Designing a minibinder for a VOC family protein from Gammaproteobacteria

Target VOC family protein: MKINPYLNFAGNCRQAFEFYAACLDLEPVIMGVTETPVAEHFPADCQHYVMHAQIDNGEGLTLMGCDAPAEMYERPAGSSVAIQADTIVEAERIFAALSEGGNITMPIAETFWSQRFGSFVDKFGISWMVNGPAPLGAEPECA

Starting binder: SRPVEVRVERKGRYIFIEAPRVGVYYAALKQKDGLYRVLRLEVLPSGVVERHFLNILLSEEQLYELAEAVAREYAQ

Co-folded model of the target and the binder:
């Protein structure tokens, strides 16, 4: 069983997914409206819309999104995409990259539950959390 | 009953299943494991396209089975 984020945008999904792919050092797959057999049914000012976008690393990271119809789009609120990073260096790098141009809500730092945690709203309005490795366990005391 | 005409077209990483007379299309995007992630598109009489993201993975064989099922589902 998997749970995958599906993000909605208001016409800038391509720019967002190109940005996310660059930050994650991955390649996006983007199906634009013009690449589908239904392109002629979209208004002229929606021909740039993305029908489906995806970033997938083949190892459990899957991020998806699209451009929503105007009558269905609502600016995201009250939820976040959470990234679990394997190292402190990775957590700090991803936080810095994805938060560029956005608004930091909690600066990345050590917490009681994580060696690094931070949160922000990115420049496309998506809310994120970055969680680094778990705290080091109680070390057997020999020093 | 008479099945509706359905066309299957490959374009790079995509397979499209097209039933234009009833305004039904499937767009399938090939994943790294060779399975396809499927999106259903329906063109309403108003001209509006409804999009349903199907959170399923199908093999290429299952996509052809889907195309046959579409032809029968909309039979006249």
């Amino acid at each position: 069983m998997k749970i995958n984020p599906y993000l909605n945008f208001a016409g800038n999904c391509r720019q967002a997914f190109e940005f996310y792919a660059a930050c994650l050092d991955l390649e996006p797959v983007i199906m634009g409206v013009t690449e589908t057999p239904v392109a002629e049914h979209f208004p002229a000012d929606c021909q740039h819309y993305v029908m489906h976008a995806q970033i997938d690393n083949g190892e459990g990271l899957t991020l998806m999104g699209c451009d929503a119809p105007a009558e269905m789009y609502e600016r995201p609120a009250g939820s976040s995409v959470a990234i679990q990073a394997d190292t402190i260096v990775e957590a700090e790098r991803i936080f810095a990259a994805l938060s560029e141009g956005g608004n930091i809500t909690m600066p990345i730092a050590e917490t009681f539950w994580s060696q690094r945690f931070g949160s922000f709203v990115d420049k496309f309005g998506i809310s994120w959390m970055v969680n680094g490795p778990a705290p080091l366990g109680a070390e057997p005391e020999c020093a | 009953s008479r099945p509706v005409e359905v066309r299957v077209e490959r374009k790079g990483r995509y397979i499209f299943i097209e039933a234009p007379r009833v305004g039904v299309y499937y767009a399938a995007l090939k994943q790294k494991d060779g399975l396809y992630r499927v999106l259903r598109l329906e063109v309403l009489p108003s001209g509006v396209v409804e999009r349903h993201f199907l959170n399923i993975l199908l093999s290429e064989e299952q996509l052809y089975e889907l195309a046959e099922a579409v032809a029968r589902e909309y039979a006249q």

Every effect on binding described here was computed from a modelled interface, and neither the structures nor the outcomes were measured.

1. Mutating binder Phe16 to Lys and Leu29 to Lys was predicted to be harmless but no improvement, so the starting design remained the parent, the best design so far. Lys16 kept phenylalanine's contact with target Pro37 but lost Thr36. Lys29 left target Val29 for Met31 and a hydrogen bond to the Ile30 backbone. Among other shifts, binder Lys32 gained a salt bridge to target Glu27, so gains may have offset losses.

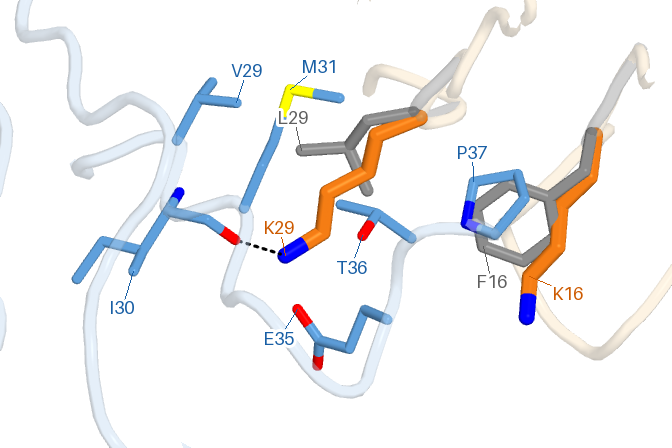
Phe16 to Lys and Leu29 to Lys near target Ile30, Met31 and Pro37, with the old binder laid onto the new pose (old side chains gray, new ones orange, target residues blue). Throughout, dashed lines are the polar contacts of just the one model drawn; a bond that most other predictions lack is treated as absent in the text.

2. Predicted affinity decreased sharply with binder Tyr25 to Trp and Val49 to Trp. In the parent, Tyr25 lay against target Pro37 and Val38, and Val49 against target Val38, His41 and Phe42. The mutant could not be placed reliably. Tryptophan may be too bulky here, but neither mutation can be blamed alone.

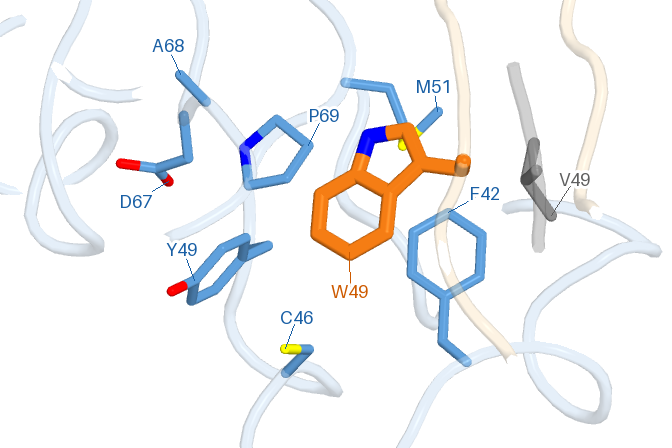
Val49 to Trp, with target Phe42, Tyr49 and Met51.

3. The design combining binder Gln31 to Asn and Arg51 to Asn came out behind in the prediction. Gln31 had hydrogen-bonded to target Gln54, and Arg51 to the backbone of target Met51 and Asp67. The shorter asparagines may not have reached these partners, although the new binding arrangement was too uncertain to tell.

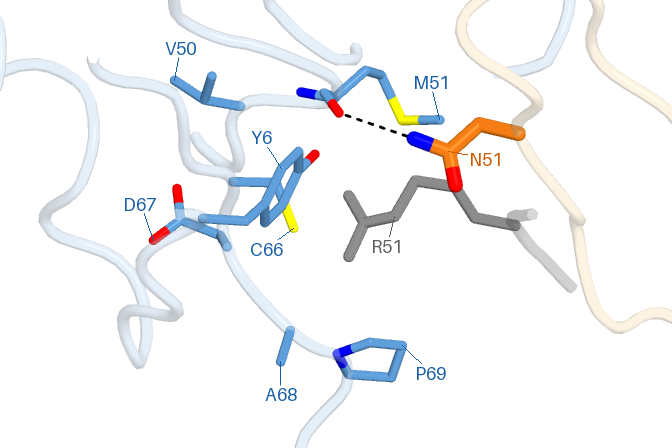
Arg51 to Asn, with target Met51, Cys66 and Asp67.

4. Binder Phe16 to Pro was predicted to impair binding severely. It removed the ring that had rested on target Thr36 and Pro37, and no dependable model of the complex emerged. Proline lacks a backbone amide hydrogen and fits poorly within a sheet, so it may also have distorted the binder's second strand.

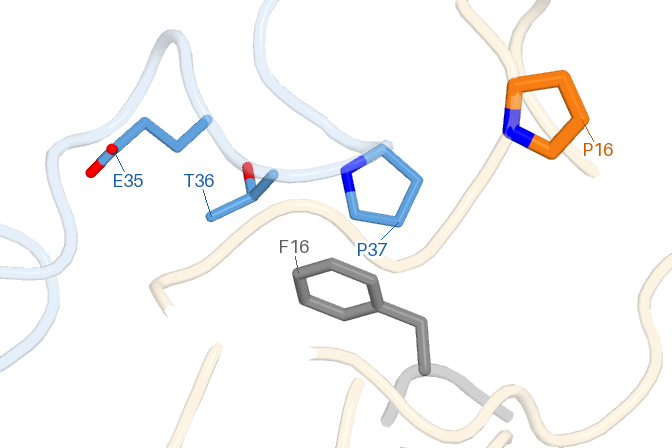
Phe16 to Pro, laid onto the parent's pose beside target Glu35, Thr36 and Pro37.

5. With binder Tyr14 to Phe, predicted affinity increased, and this design became the parent. The second-strand residue gave up a hydrogen bond to the backbone of target Ile30, kept Met31 and added Glu35. Binder Phe16 also gained contact with target Met31, and binder Leu39 with target His52. Removing the hydroxyl perhaps allowed packing that was worth more than the hydrogen bond.

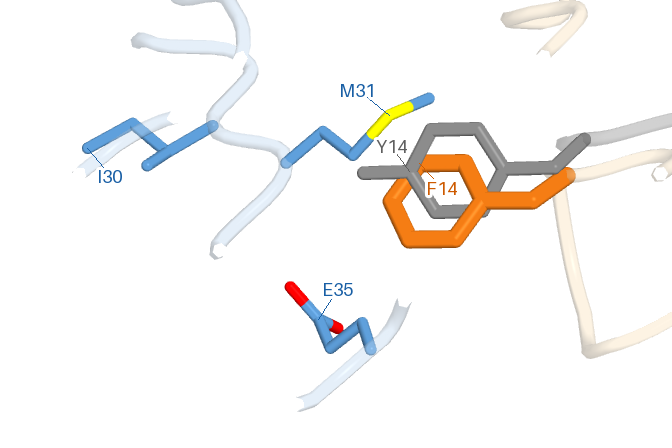
Tyr14 to Phe beside target Ile30, Met31 and Glu35.

6. Binder Lys11 to Arg left predicted affinity essentially unchanged and was not kept. On the first strand, lysine had only grazed target Glu35, whereas arginine leaned on target Pro37. Binder Phe53 meanwhile lost target Tyr6, which may have cancelled any benefit.

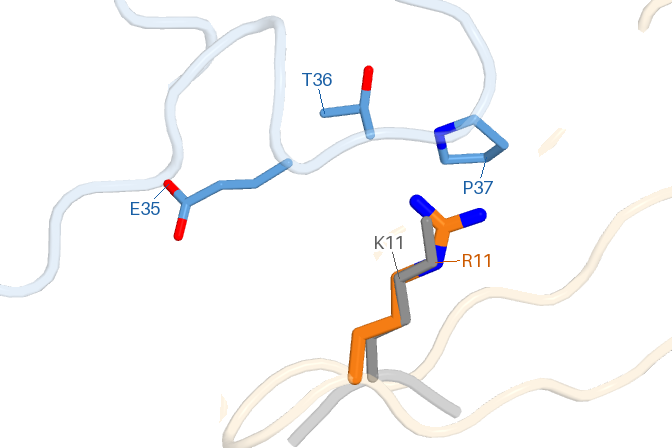
Lys11 to Arg near target Glu35, Thr36 and Pro37.

7. Changing binder Val49 to Thr was predicted to diminish binding. From the fifth strand, valine had touched target Val38, His41 and Phe42, of which threonine retained only Phe42. The two side chains are similar in size, so this largely nonpolar patch probably prefers a methyl group to a hydroxyl.

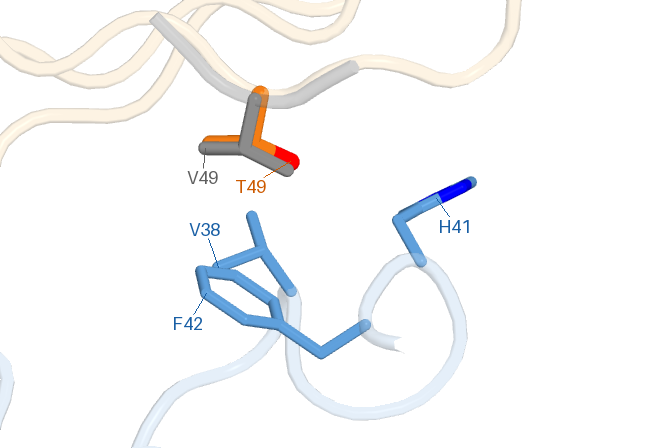
Val49 to Thr facing target Val38, His41 and Phe42.

8. Binder Tyr25 to Met came out far behind in the prediction. Both side chains reached from the third strand to target Pro37 and Val38, so the contacts do not explain the loss. A flat, rigid ring may cover proline better than a flexible chain does.

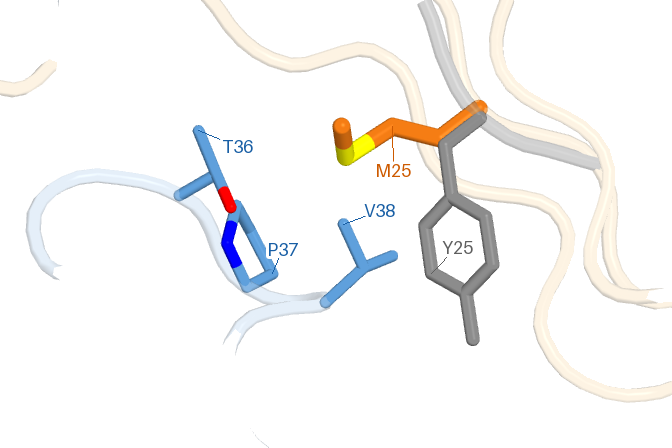
Tyr25 to Met beside target Thr36, Pro37 and Val38.

9. Together, binder Gln31 to Tyr and Lys32 to Arg were predicted to improve binding, and both were carried forward. On the third strand, position 31 exchanged a hydrogen bond to target Gln54 for packing against target Asp56. Lys32 had scarcely reached that aspartate, while Arg32 settled against target Gly58. Broader coverage of this strand and loop may have helped, though the contributions of the mutations were not separated.

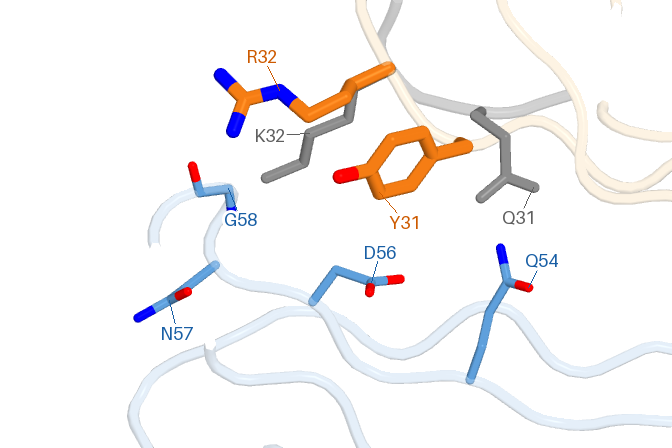
Gln31 to Tyr and Lys32 to Arg near target Gln54, Asp56 and Gly58.

10. Binder Arg51 to Pro was predicted to be harmful. In this parent, arginine hydrogen-bonded to the backbone of target Val50, Met51 and Asp67 and lay against Met51 and Cys66. Proline kept only the packing with target Met51. Its inability to donate a hydrogen bond is a likely cause, perhaps along with strain in the binder's fifth strand.

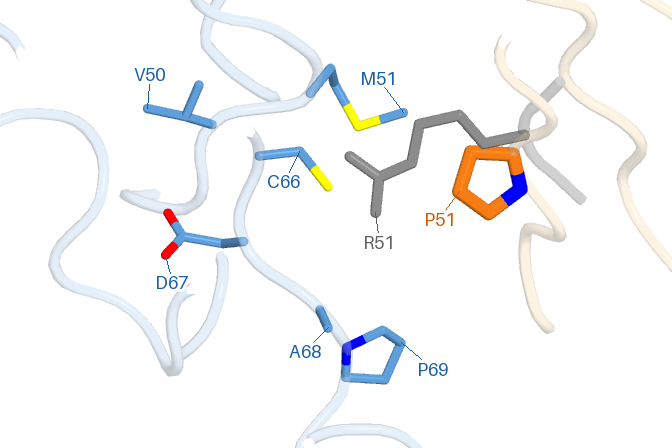
Arg51 to Pro with target Val50, Met51, Cys66 and Asp67.

11. Mutating binder Phe53 to Tyr decreased predicted affinity. Phenylalanine, on the fifth strand, had met target Tyr6, His52 and Met64, and tyrosine lost the contact with Tyr6. The added hydroxyl may have been hard to accommodate against these target strands.

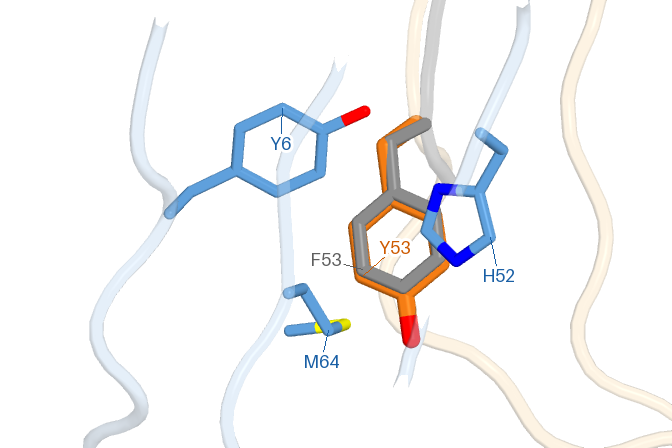
Phe53 to Tyr among target Tyr6, His52 and Met64.

12. A large decrease in predicted affinity followed binder Phe16 to Trp. The ring still met target Met31, Thr36 and Pro37, but no longer Glu35. Elsewhere, binder Phe53 lost target Tyr6, and binder Arg37 came close to the like charge of target Lys2. The larger ring may have shifted the binder, with costs well away from the mutation.

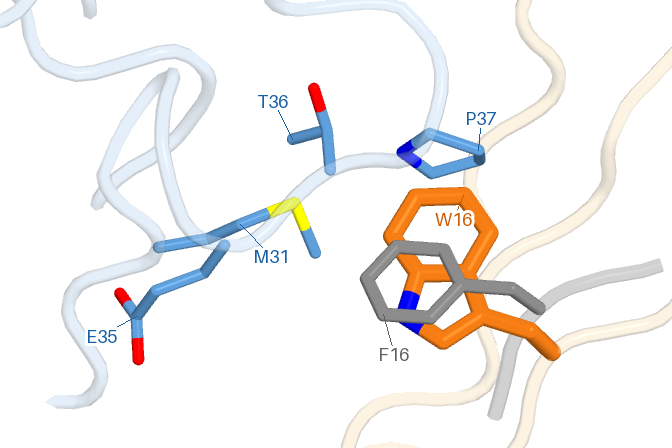
Phe16 to Trp beside target Met31, Glu35, Thr36 and Pro37.

13. Shortening binder Leu29 to Ala was predicted to impair binding. Leucine had extended from the third strand onto target Val29, Met31 and His52, whereas alanine merely brushed Val29, Met31 and Gln54. Binder Glu18 also lost target Pro37. A lone methyl group probably left this space underfilled.

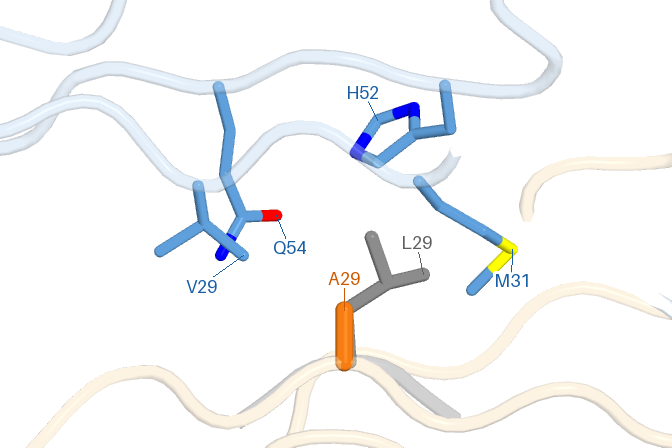
Leu29 to Ala near target Val29, Met31, His52 and Gln54.

14. Binder Phe14 to Met was predicted to diminish binding greatly. Methionine stayed on target Met31 but lost the contact with Glu35. Taken with the earlier tyrosine, this suggests that the site favors an unsubstituted aromatic ring, and that being hydrophobic is not enough.

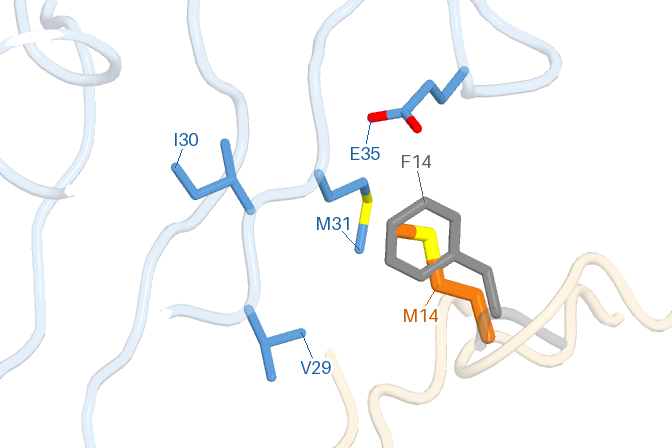
Phe14 to Met with target Ile30, Met31 and Glu35.

15. Replacing binder Leu39 with Ser put the design far behind in the prediction. This fourth-strand leucine had rested on target Met31 and His52, and with serine the binder's position became uncertain. A small polar side chain presumably could not supply the same hydrophobic packing.

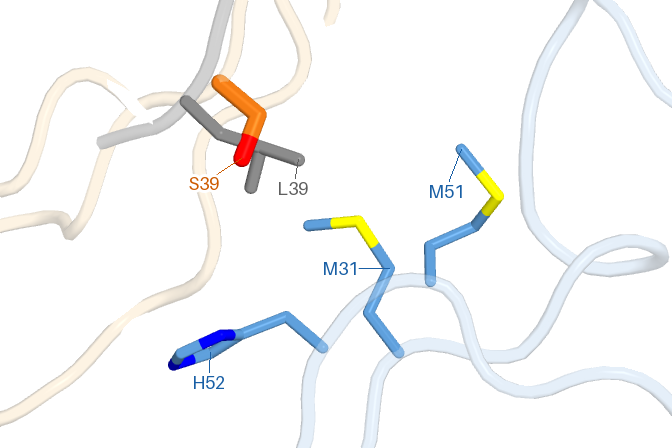
Leu39 to Ser with target Met31, Met51 and His52.

16. Binder Arg51 to Lys was predicted to boost binding, giving a new parent. Lysine kept both the backbone hydrogen bond and the packing at target Met51, while giving up Val50, Cys66 and Asp67. The contacts alone do not explain the gain, and they show that more hydrogen bonds need not mean a better prediction.

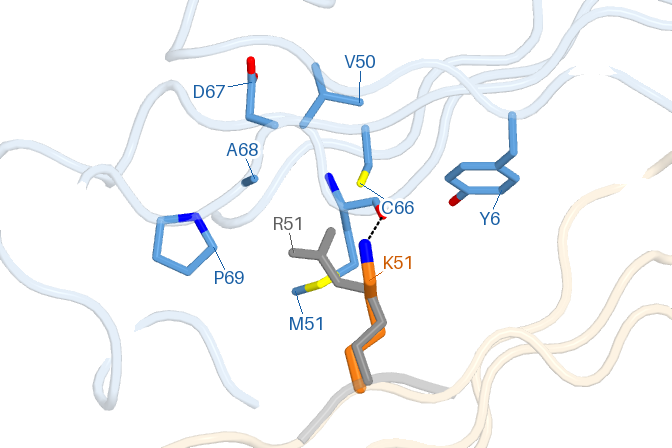
Arg51 to Lys near target Val50, Met51, Cys66 and Asp67.

17. Pairing binder Leu29 to Ile with Phe53 to Leu was predicted to be very harmful. Ile29 kept target Met31 and His52 but lost Val29, while Leu53 kept target Tyr6 and Met64 but lost His52. Binder Arg13 and Phe14 also lost their respective contacts with target Pro28 and Ile30, although binder Lys51 gained a hydrogen bond to target Tyr6. Both mutations preserved hydrophobicity, so shape probably mattered at one or both positions.

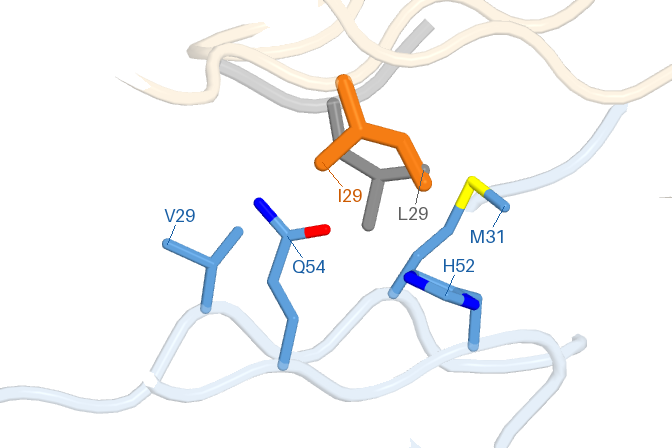
Leu29 to Ile beside target Val29, Met31 and His52.

18. With binder Arg32 to Tyr and Phe53 to Asn, predicted affinity decreased. Tyr32 kept target Gly58 and added Asp56 and Asn57, including a hydrogen bond to the Asp56 backbone. Asn53, however, only skimmed target Tyr6 and His52 and lost Met64. Binder Arg13 also left target Val29, and binder Glu18 left target Pro37. The lost packing may have outweighed the new contacts, but neither mutation was tried alone.

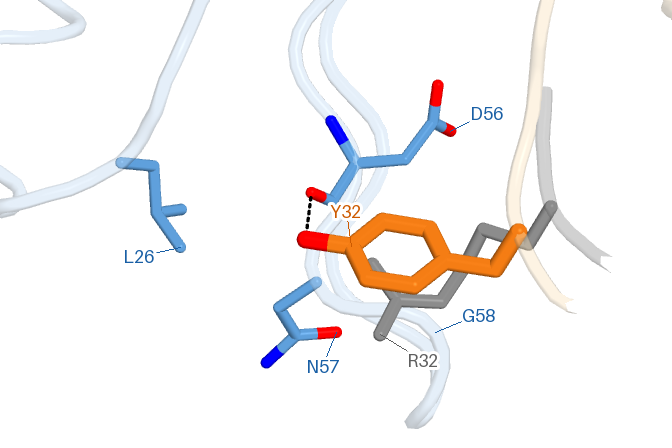
Arg32 to Tyr near target Asp56, Asn57 and Gly58.

Design 16 was the best overall and came out far ahead of the starting binder in the prediction, with a confidently modelled interface. It carried Tyr14 to Phe, Gln31 to Tyr, Lys32 to Arg and Arg51 to Lys.

Final binder: SRPVEVRVERKGRFIFIEAPRVGVYYAALKYRDGLYRVLRLEVLPSGVVEKHFLNILLSEEQLYELAEAVAREYAQ

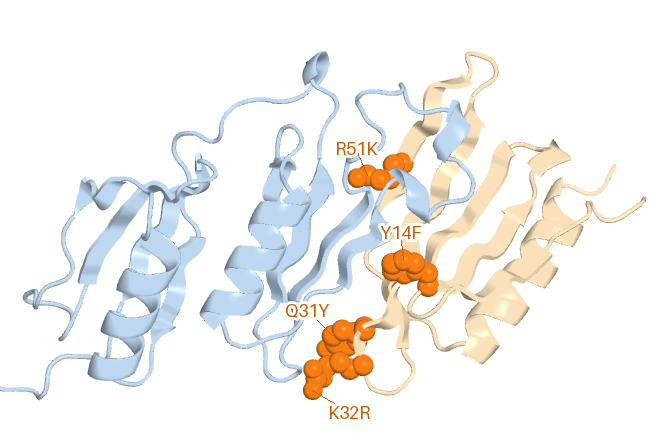
The whole final complex, with the target pale blue, the binder pale orange and the side chains that differ from the start as orange spheres.

For this target, the predictions favor a binder sheet with closely fitted nonpolar and aromatic side chains. Binder Phe14, Phe16 and Tyr25 cover the target's Ile30 to Val38 stretch, and binder Leu29 and Leu39 pack around target Met31 and His52. Binder Val49 suits target Val38, His41 and Phe42, while binder Phe53 suits target Tyr6, His52 and Met64. Beyond this packing, the predictions favor binder Lys51 as a hydrogen-bond donor to the target Met51 backbone, and binder Tyr31 with Arg32 beside target Asp56 and Gly58.

On the binder, the predictions argue against proline at strand positions 16 and 51, tryptophan at 16, methionine in place of the rings at 14 and 25, small residues at 29 and 39, and hydroxyl groups at 49 and 53.